The binder covers a mostly helical surface on an Hpt domain-containing protein from Arthrobacter agilis. Part of that surface is a hydrophobic patch of leucine, phenylalanine, methionine and alanine, and part is a polar stretch of acidic residues, arginines and serines. All structures and outcomes here come from computation rather than measurement, so real binding may differ.

Target sequence: MTRPEHGTRQPTLVDLGVLETLESHLDDARAAHAFVLDYIEGFAERFLRLNVALGDRDLPAAHDAALSLRSSSSMAGAPRLAAHAARLEDAITHGDLQASRQALALIGPCGLETVSELRSLYLNRVLQGSV

The first lead is an 80-residue minibinder that meets the target through its second and fourth helices. Each mutant is made from the current lead and compared with it.

Starting binder: ERRRRFFDNFRFTFSGLVKIIKIMLKIINTGSDNTPPFHEVIKDLPPAMRYEMEHLYRRLKRAYAREDARDARRRRRDDE

Modelled complex:
Amino acid sequence: MTRPEHGTRQPTLVDLGVLETLESHLDDARAAHAFVLDYIEGFAERFLRLNVALGDRDLPAAHDAALSLRSSSSMAGAPRLAAHAARLEDAITHGDLQASRQALALIGPCGLETVSELRSLYLNRVLQGSV
Amino acid sequence: ERRRRFFDNFRFTFSGLVKIIKIMLKIINTGSDNTPPFHEVIKDLPPAMRYEMEHLYRRLKRAYAREDARDARRRRRDDE
Repeated sequence: MTRPEHGTRQPTLVDLGVLETLESHLDDARAAHAFVLDYIEGFAERFLRLNVALGDRDLPAAHDAALSLRSSSSMAGAPRLAAHAARLEDAITHGDLQASRQALALIGPCGLETVSELRSLYLNRVLQGSV
Repeated sequence: ERRRRFFDNFRFTFSGLVKIIKIMLKIINTGSDNTPPFHEVIKDLPPAMRYEMEHLYRRLKRAYAREDARDARRRRRDDE
């Protein structure tokens, strides 16, 4: 059975326009660069925290971690990961553990892909632009 | 809808996070004596957000310190 992926729109993985907007609002490319570096390097710890909180059934901690992931992903120009985090946040709010596990299962792979893309597209762009 | 609700909405938006980062930059550039202590700025955030904002703040401080050191060396070289 083929996957029905082409019939459903999904957000882009990385949106560099969001990062251009962030640089403009901060009026400081160093601050935007530091944020993206911190986001990339911190993803594994964010994901671990989320898994631990859900595994412990600590719903306040899980909600806090999901909210943080959604907010940071939106600002980092990662709308697809932000959408997964929003679904998880909503599932936790409704006490729906099955929906929570489903959203979490998508966050891991999407997050790794997002980190790789941000490193390649954004960090590479900044380094080459310094010439 | 008081201070707490406003602050929660502030954290959920792009502009809210930008404002927190701008406060970090202001503290770094003008010193803690001339601005509110950073701990007071973030004390009402949820724990994960507080941890992440503190981590970002330390990274920003390091980034600005490295740039200042490079500028100082460049100026000495140009003066010779």

## Mutant 1

Is I21K with Y64R neutral as far as binding goes?

Prediction: No, it is highly detrimental. In the current lead, Ile21 rests against the target's Leu26 and Met75, while Tyr64 hydrogen-bonds to target Asp28 and leans on Arg30. The mutant cannot be placed reliably. A charge in the hydrophobic patch is a plausible cause, though either change could contribute.

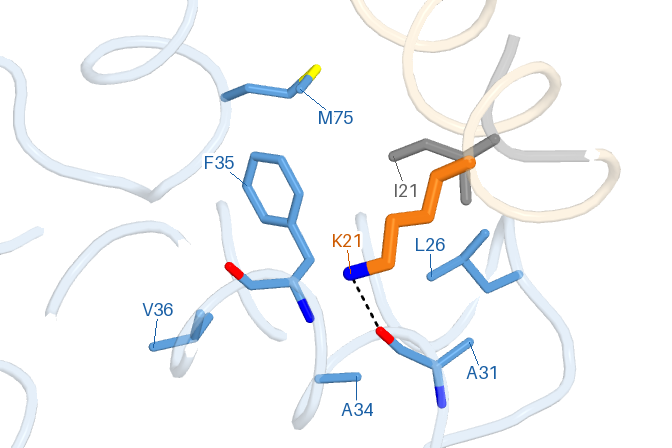
I21K near target Leu26, Phe35 and Met75, with the old side chain gray, the new one orange and target residues blue. These views use one predicted model apiece and draw its polar contacts as dashes; a bond that most other predictions lack is treated as absent in the text.

## Mutant 2

What is the call on F12L, L25Y and A48L: keep, cut or indifferent?

Prediction: Cut; modelled binding worsens. Binder position 12 has no lasting contact either way. Tyr25 trades leucine's contact with target Ala31 for the loop residues Asp27 and Asp28. Leu48 adds contacts with target Arg49, Ala65 and Ser68, but the binder's Tyr51 loses target Glu45. The larger side chains may fit poorly despite touching more residues.

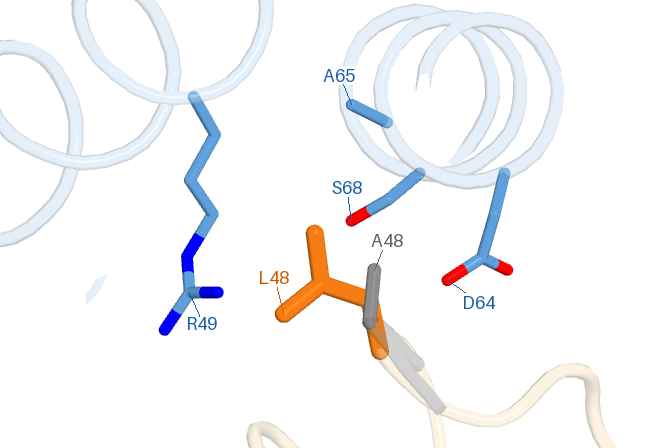
A48L beside target Arg49, Asp64, Ala65 and Ser68.

## Mutant 3

Do L17R and P46N leave the binder's affinity intact?

Prediction: No, computed affinity drops. Arg17 retains leucine's contacts with target Ser71 and Met75 and adds hydrogen bonds to Ser68 and Ser71. Asn46 only grazes target Asp64, which proline lay against. The new bonds may not repay the cost of partly burying a charge, although P46N could share the blame.

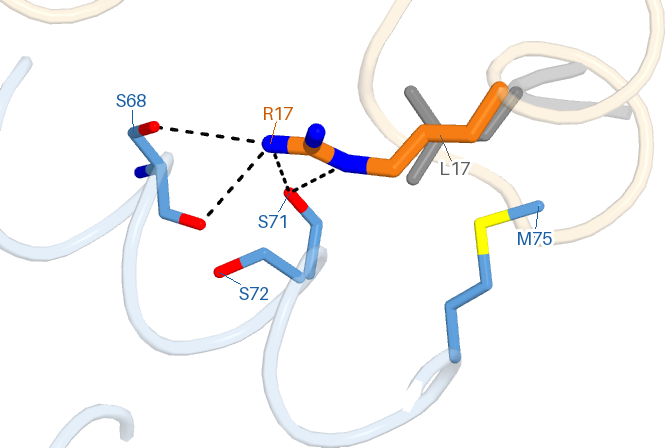
L17R beside target Ser68, Ser71, Ser72 and Met75.

## Mutant 4

Is the combination of L17A, K22R and Y51H neutral for binding?

Prediction: Yes, about neutral, so the current lead stays. Ala17 loses target Ser71 but still reaches Met75. Arg22 preserves the hydrogen bond to the backbone of target His25, and His51 the one to target Glu45, though each gives up some packing. That lost packing appears dispensable.

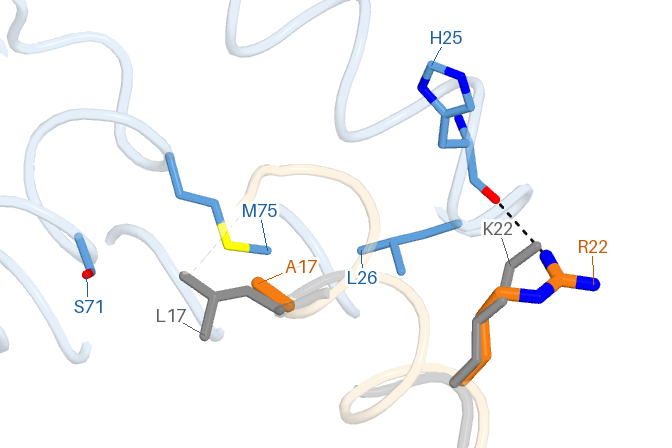
K22R and L17A near target His25, Leu26, Ser71 and Met75.

## Mutant 5

Keep, cut or indifferent: where do I21P and Y64Q fall?

Prediction: Cut; expected binding worsens sharply, and no dependable bound arrangement emerges. The changes remove the isoleucine that touches target Leu26 and Met75 and the tyrosine that bonds to target Asp28. Proline lacks a backbone NH and may also distort the binder's second helix.

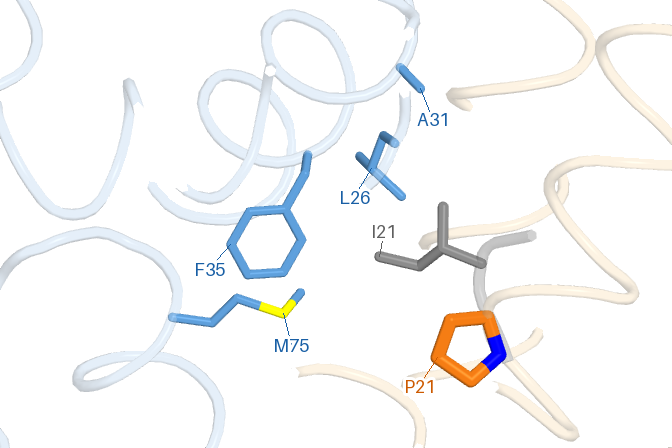
I21P laid onto the earlier design's pose, near target Leu26, Ala31, Phe35 and Met75.

## Mutant 6

Does affinity stay intact with V18I, A48V and E52N?

Prediction: Yes, modelled affinity is about the same, and nothing is carried forward. Ile18 extends beyond target His25 to Leu26 and Met75. Val48 keeps its backbone hydrogen bond to target Asp64 and touches Ala65. Asn52 gives up the salt bridge to target Arg46 but still bonds to Ser68. Added packing may offset the missing charge pair.

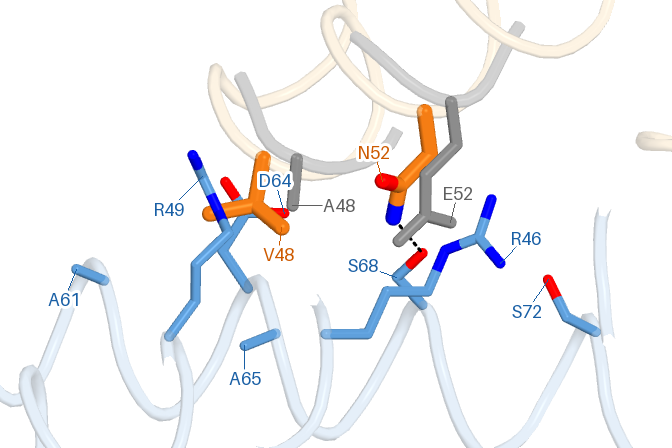
E52N and A48V near target Arg46, Asp64, Ala65 and Ser68.

## Mutant 7

Are Y51L and L56P neutral as far as binding goes?

Prediction: No, they are strongly detrimental, leaving the binder's position uncertain. Leucine cannot reproduce Tyr51's hydrogen bond to target Glu45. Proline replaces the binder's Leu56, which lies on target Ala34 and Phe35, and may kink the fourth helix. That makes L56P the likelier culprit, though it is not tested alone.

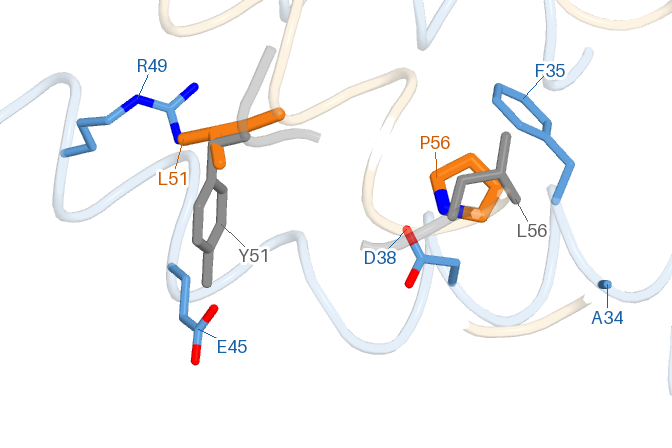
L56P and Y51L near target Ala34, Phe35 and Glu45.

## Mutant 8

What is the verdict on A48V, H55Q and L56I: keep, cut or indifferent?

Prediction: Cut; computed binding weakens. Val48 touches target Arg49, Asp64 and Ala65, but this time loses its backbone hydrogen bond. Gln55 hardly reaches target Asp38, histidine's hydrogen-bond partner. Ile56 keeps target Phe35 and swaps Ala34 for Asp38. Since mutant 6 tolerates A48V, suspicion leans toward the other two changes.

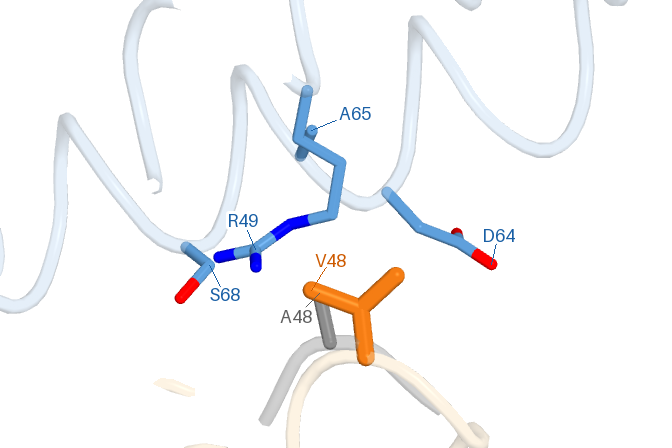
A48V beside target Arg49, Asp64, Ala65 and Ser68.

## Mutant 9

Do H55R and A63M leave the binder's affinity intact?

Prediction: No, modelled affinity actually increases, and this mutant becomes the current lead. Where histidine hydrogen-bonded to target Asp38, Arg55 forms salt bridges with both Asp38 and Glu45, despite the like charge of nearby Arg46. Met63 reaches target Arg30, where alanine had no steady partner. Both longer side chains plausibly help, but their shares cannot be separated.

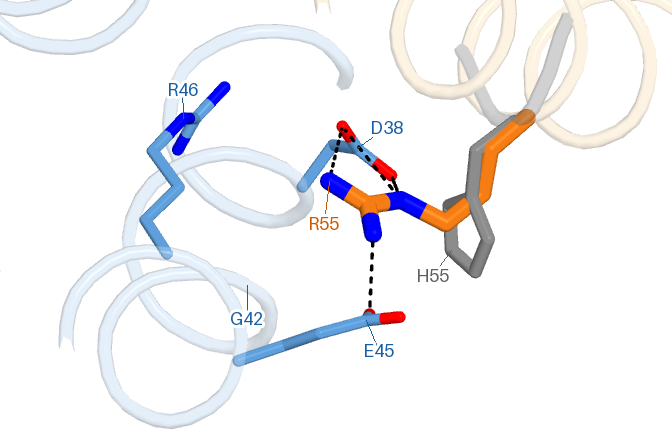
H55R near target Asp38, Glu45 and Arg46.

## Mutant 10

Is Y51E with Y64A a neutral pair of changes?

Prediction: Yes, roughly neutral, and the current lead stands. Glu51 exchanges tyrosine's hydrogen bond to target Glu45 for a salt bridge with Arg49, while sitting near Glu45's like charge. Ala64 loses the bond to target Asp28. Tyr64 thus seems nonessential, which points toward binder position 21 as the trouble in mutants 1 and 5.

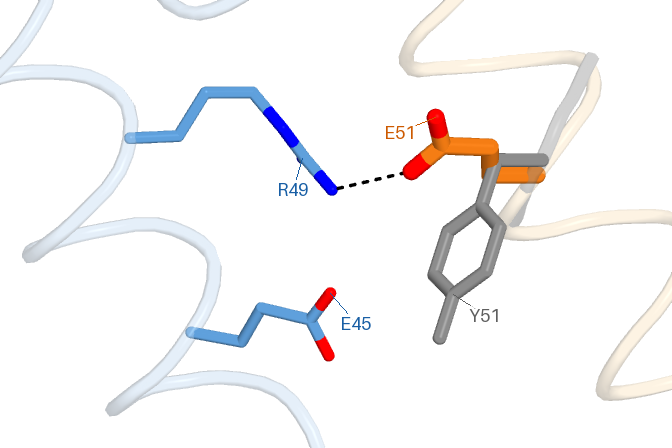
Y51E beside target Glu45 and Arg49.

## Mutant 11

Keep, cut or indifferent: which fits F12M with L17I?

Prediction: Indifferent; expected binding is flat, so neither is adopted. In the current lead Phe12 touches target Leu67, whereas Met12 finds no stable partner here. Ile17 loses target Ser71 but holds Met75. As in mutant 4, a different nonpolar residue seems adequate at binder position 17.

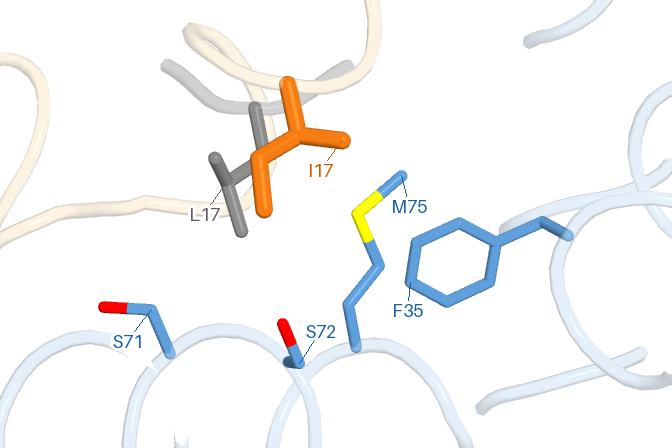
L17I near target Phe35, Ser71 and Met75.

## Mutant 12

Is affinity intact after R5W and E52R?

Prediction: Yes, computed affinity hardly moves, and the current lead remains. Binder position 5 stays clear of the target. Arg52 abandons glutamate's salt bridges with target Arg46 and Arg49 and pairs with Glu45, which the binder's Arg55 releases. With both charges on offer, this part of the target can apparently accommodate a reversal.

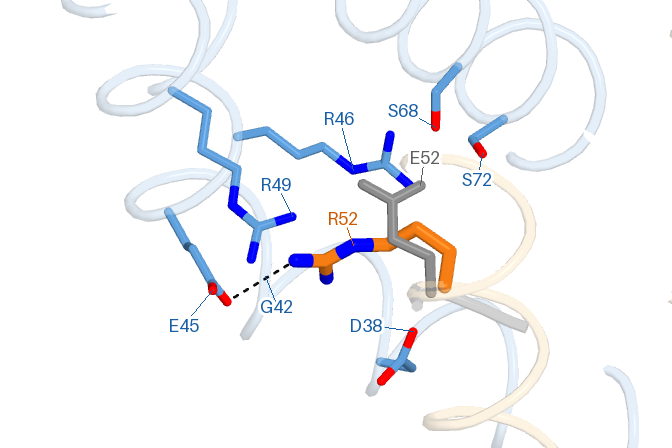
E52R near target Glu45, Arg46 and Arg49.

## Mutant 13

Are K22Y, R59E and L60D neutral for binding?

Prediction: No, they are severely detrimental, and the model finds no trustworthy placement. In the current lead, Lys22 bonds to the backbone of target His25, Arg59 pairs with target Asp38 and Glu41, and Leu60 covers target Ala31. Glu59 would face two acids and Asp60 a nonpolar surface, so repulsion and a buried charge are reasonable explanations.

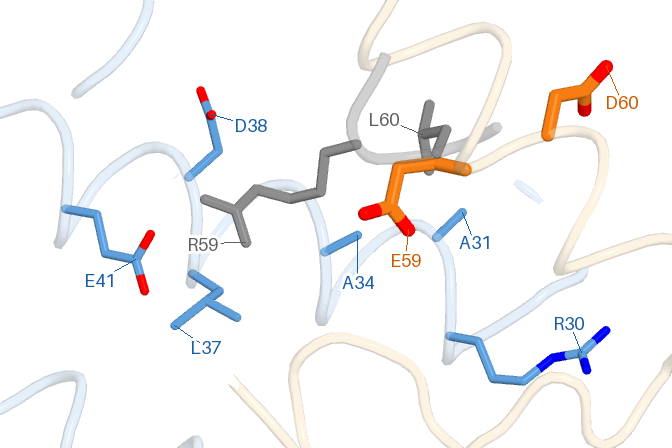
R59E and L60D laid onto the earlier design's pose, near target Ala31, Ala34, Asp38 and Glu41.

## Mutant 14

What is the call on F12I, L25F and E67Y: keep, cut or indifferent?

Prediction: Cut; modelled binding is far weaker and the binder shifts. Ile12 loses target Leu67, and Phe25 moves from target Ala31 to Asp28. Tyr67 touches target Arg30 but cannot form glutamate's salt bridge. The drift at binder position 25 echoes mutant 2, suggesting that a ring does not fit leucine's place.

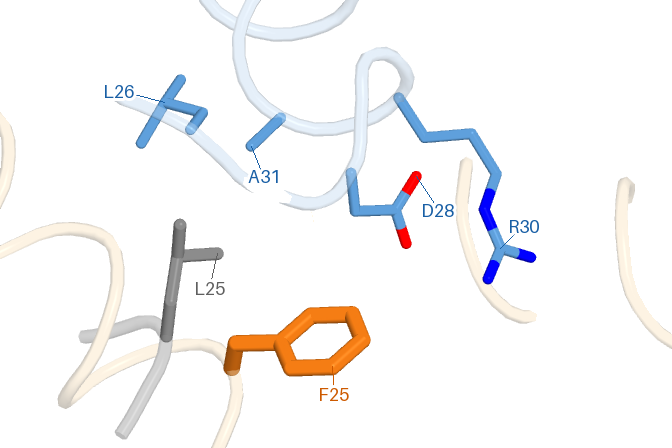
L25F near target Leu26, Asp28 and Ala31.

## Mutant 15

Do I21K and L25F leave affinity intact?

Prediction: No, expected affinity drops steeply, and the binder sits differently. Lys21 keeps target Leu26 but loses Met75, while Phe25 leaves target Ala31 without finding another steady contact. Both changes appear in earlier weakened mutants, supporting the inference that this patch prefers aliphatic side chains.

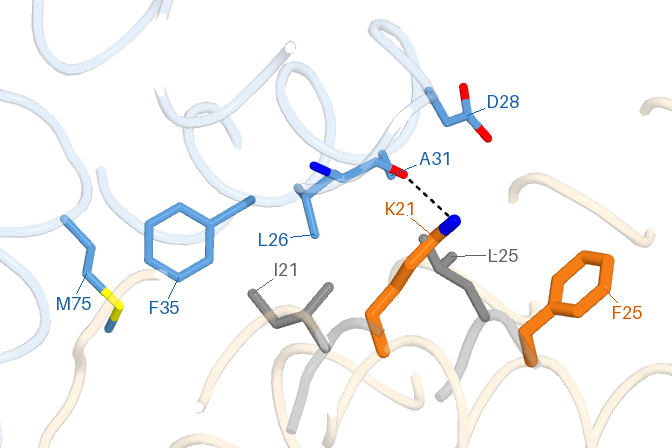
I21K and L25F near target Leu26, Ala31 and Met75.

## Mutant 16

Is the set of F14L, L17F and R59Q neutral for binding?

Prediction: Yes, essentially neutral, so the current lead is retained. Leu14 keeps target Leu22 and gains His25 but loses Val18, Thr21 and Met75. Phe17 reaches target Leu22, Phe35 and Met75, perhaps compensating for the smaller neighbor. Gln59 keeps only target Ala34, so Arg59's salt bridges to target Asp38 and Glu41 seem expendable in this setting.

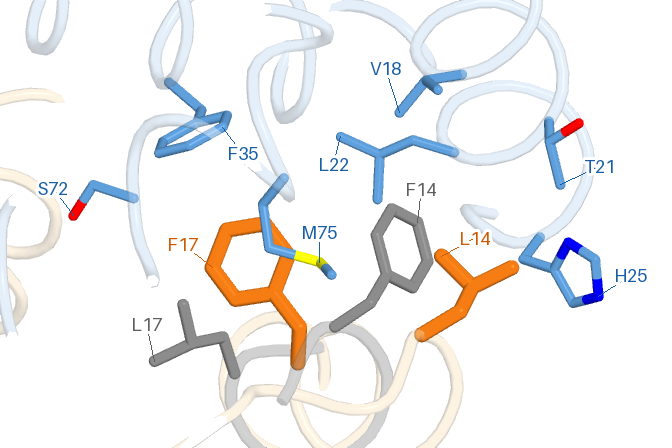
F14L and L17F near target Leu22, His25, Phe35 and Met75.

## Mutant 17

Keep, cut or indifferent: where do F12M, A48G and Y51E fall?

Prediction: Keep; computed binding improves, making this the current lead. Met12 holds target Leu67 and adds both packing and a backbone hydrogen bond with Ser71. Gly48 sheds alanine's packing but keeps the backbone bond to target Asp64. Glu51 leaves its hydrogen bond with target Glu45 for a salt bridge to Arg49.

The binder's Met49 and Glu52 also gain hydrogen bonds to target Ser68 and Ser72, respectively. Glycine may let the helix settle closer, since F12M and Y51E each appear in neutral mutants, but no mutant isolates it.

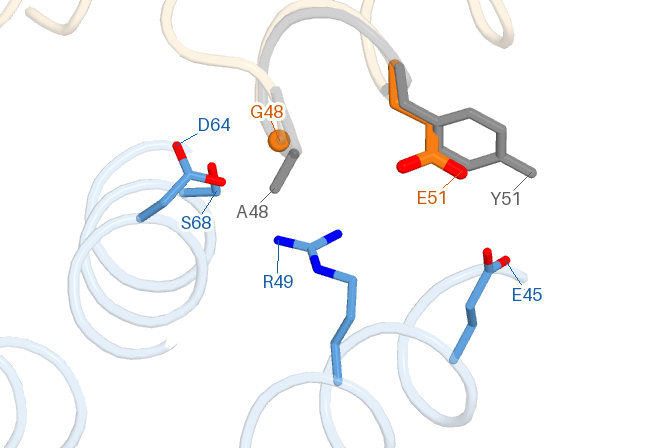
A48G and Y51E near target Glu45, Arg49, Asp64 and Ser68.

## Mutant 18

Does affinity stay intact with M12F, I20V and E52D?

Prediction: No, modelled affinity falls a long way. Phe12 loses methionine's contacts with target Leu67 and Ser71, and binder position 20 has no steady contact either way. The shorter Asp52 still pairs with target Arg46 but misses Ser72. Backbone hydrogen bonds to target Asp38, Asp64 and Ser68 also vanish. Earlier mutants tolerate Phe12 and other residues at 52, so the contacts do not single out a cause.

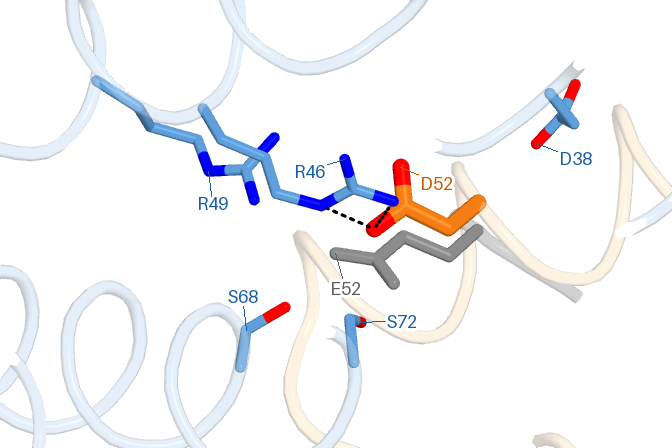
E52D near target Arg46, Arg49, Ser68 and Ser72.

## The resulting design

Mutant 17 is the best overall. It carries F12M, A48G, Y51E, H55R and A63M, has a confidently modelled interface, and is predicted to bind far better than the starting design.

Final binder: ERRRRFFDNFRMTFSGLVKIIKIMLKIINTGSDNTPPFHEVIKDLPPGMREEMERLYRRLKRMYAREDARDARRRRRDDE

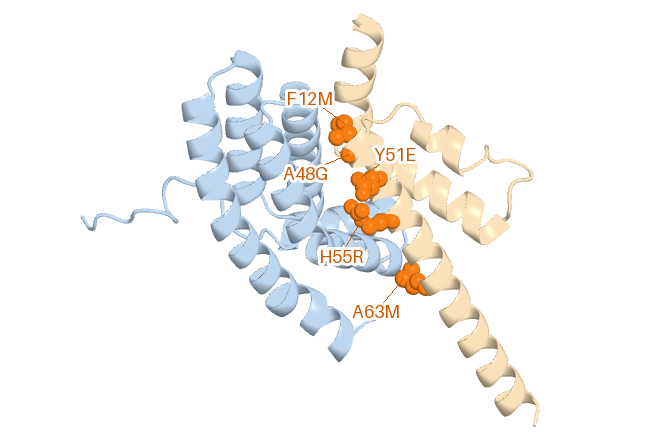
The whole final complex, with the target pale blue, the binder pale orange and side chains that differ from the start as orange spheres.

## What this target wants

On the hydrophobic patch, the predictions favor aliphatic binder residues: Ile21 against target Leu26 and Met75, Leu25 against Ala31, Leu56 against Ala34 and Phe35, and Leu60 against Ala31 and Ala34. Binder positions 14 and 17, near target Leu22 and Met75, accept nonpolar side chains of varied size.

On the polar stretch, they favor binder Arg55 facing target Asp38 and Glu45, with Glu51 and Glu52 facing target Arg49 and Arg46. Binder Arg59 complements target Asp38 and Glu41, though individual salt bridges often prove replaceable. The best design also has glycine at 48, its backbone bonded to target Asp64, and methionines at 12 and 63 reaching target Leu67 and Arg30.

The predictions disfavor prolines at binder positions 21 and 56, positive charges at 17 and 21, aromatic rings at 25, and acids at 59 and 60. Because every mutant combines changes, these preferences are inferences, firmest where they recur, as at binder positions 21 and 25.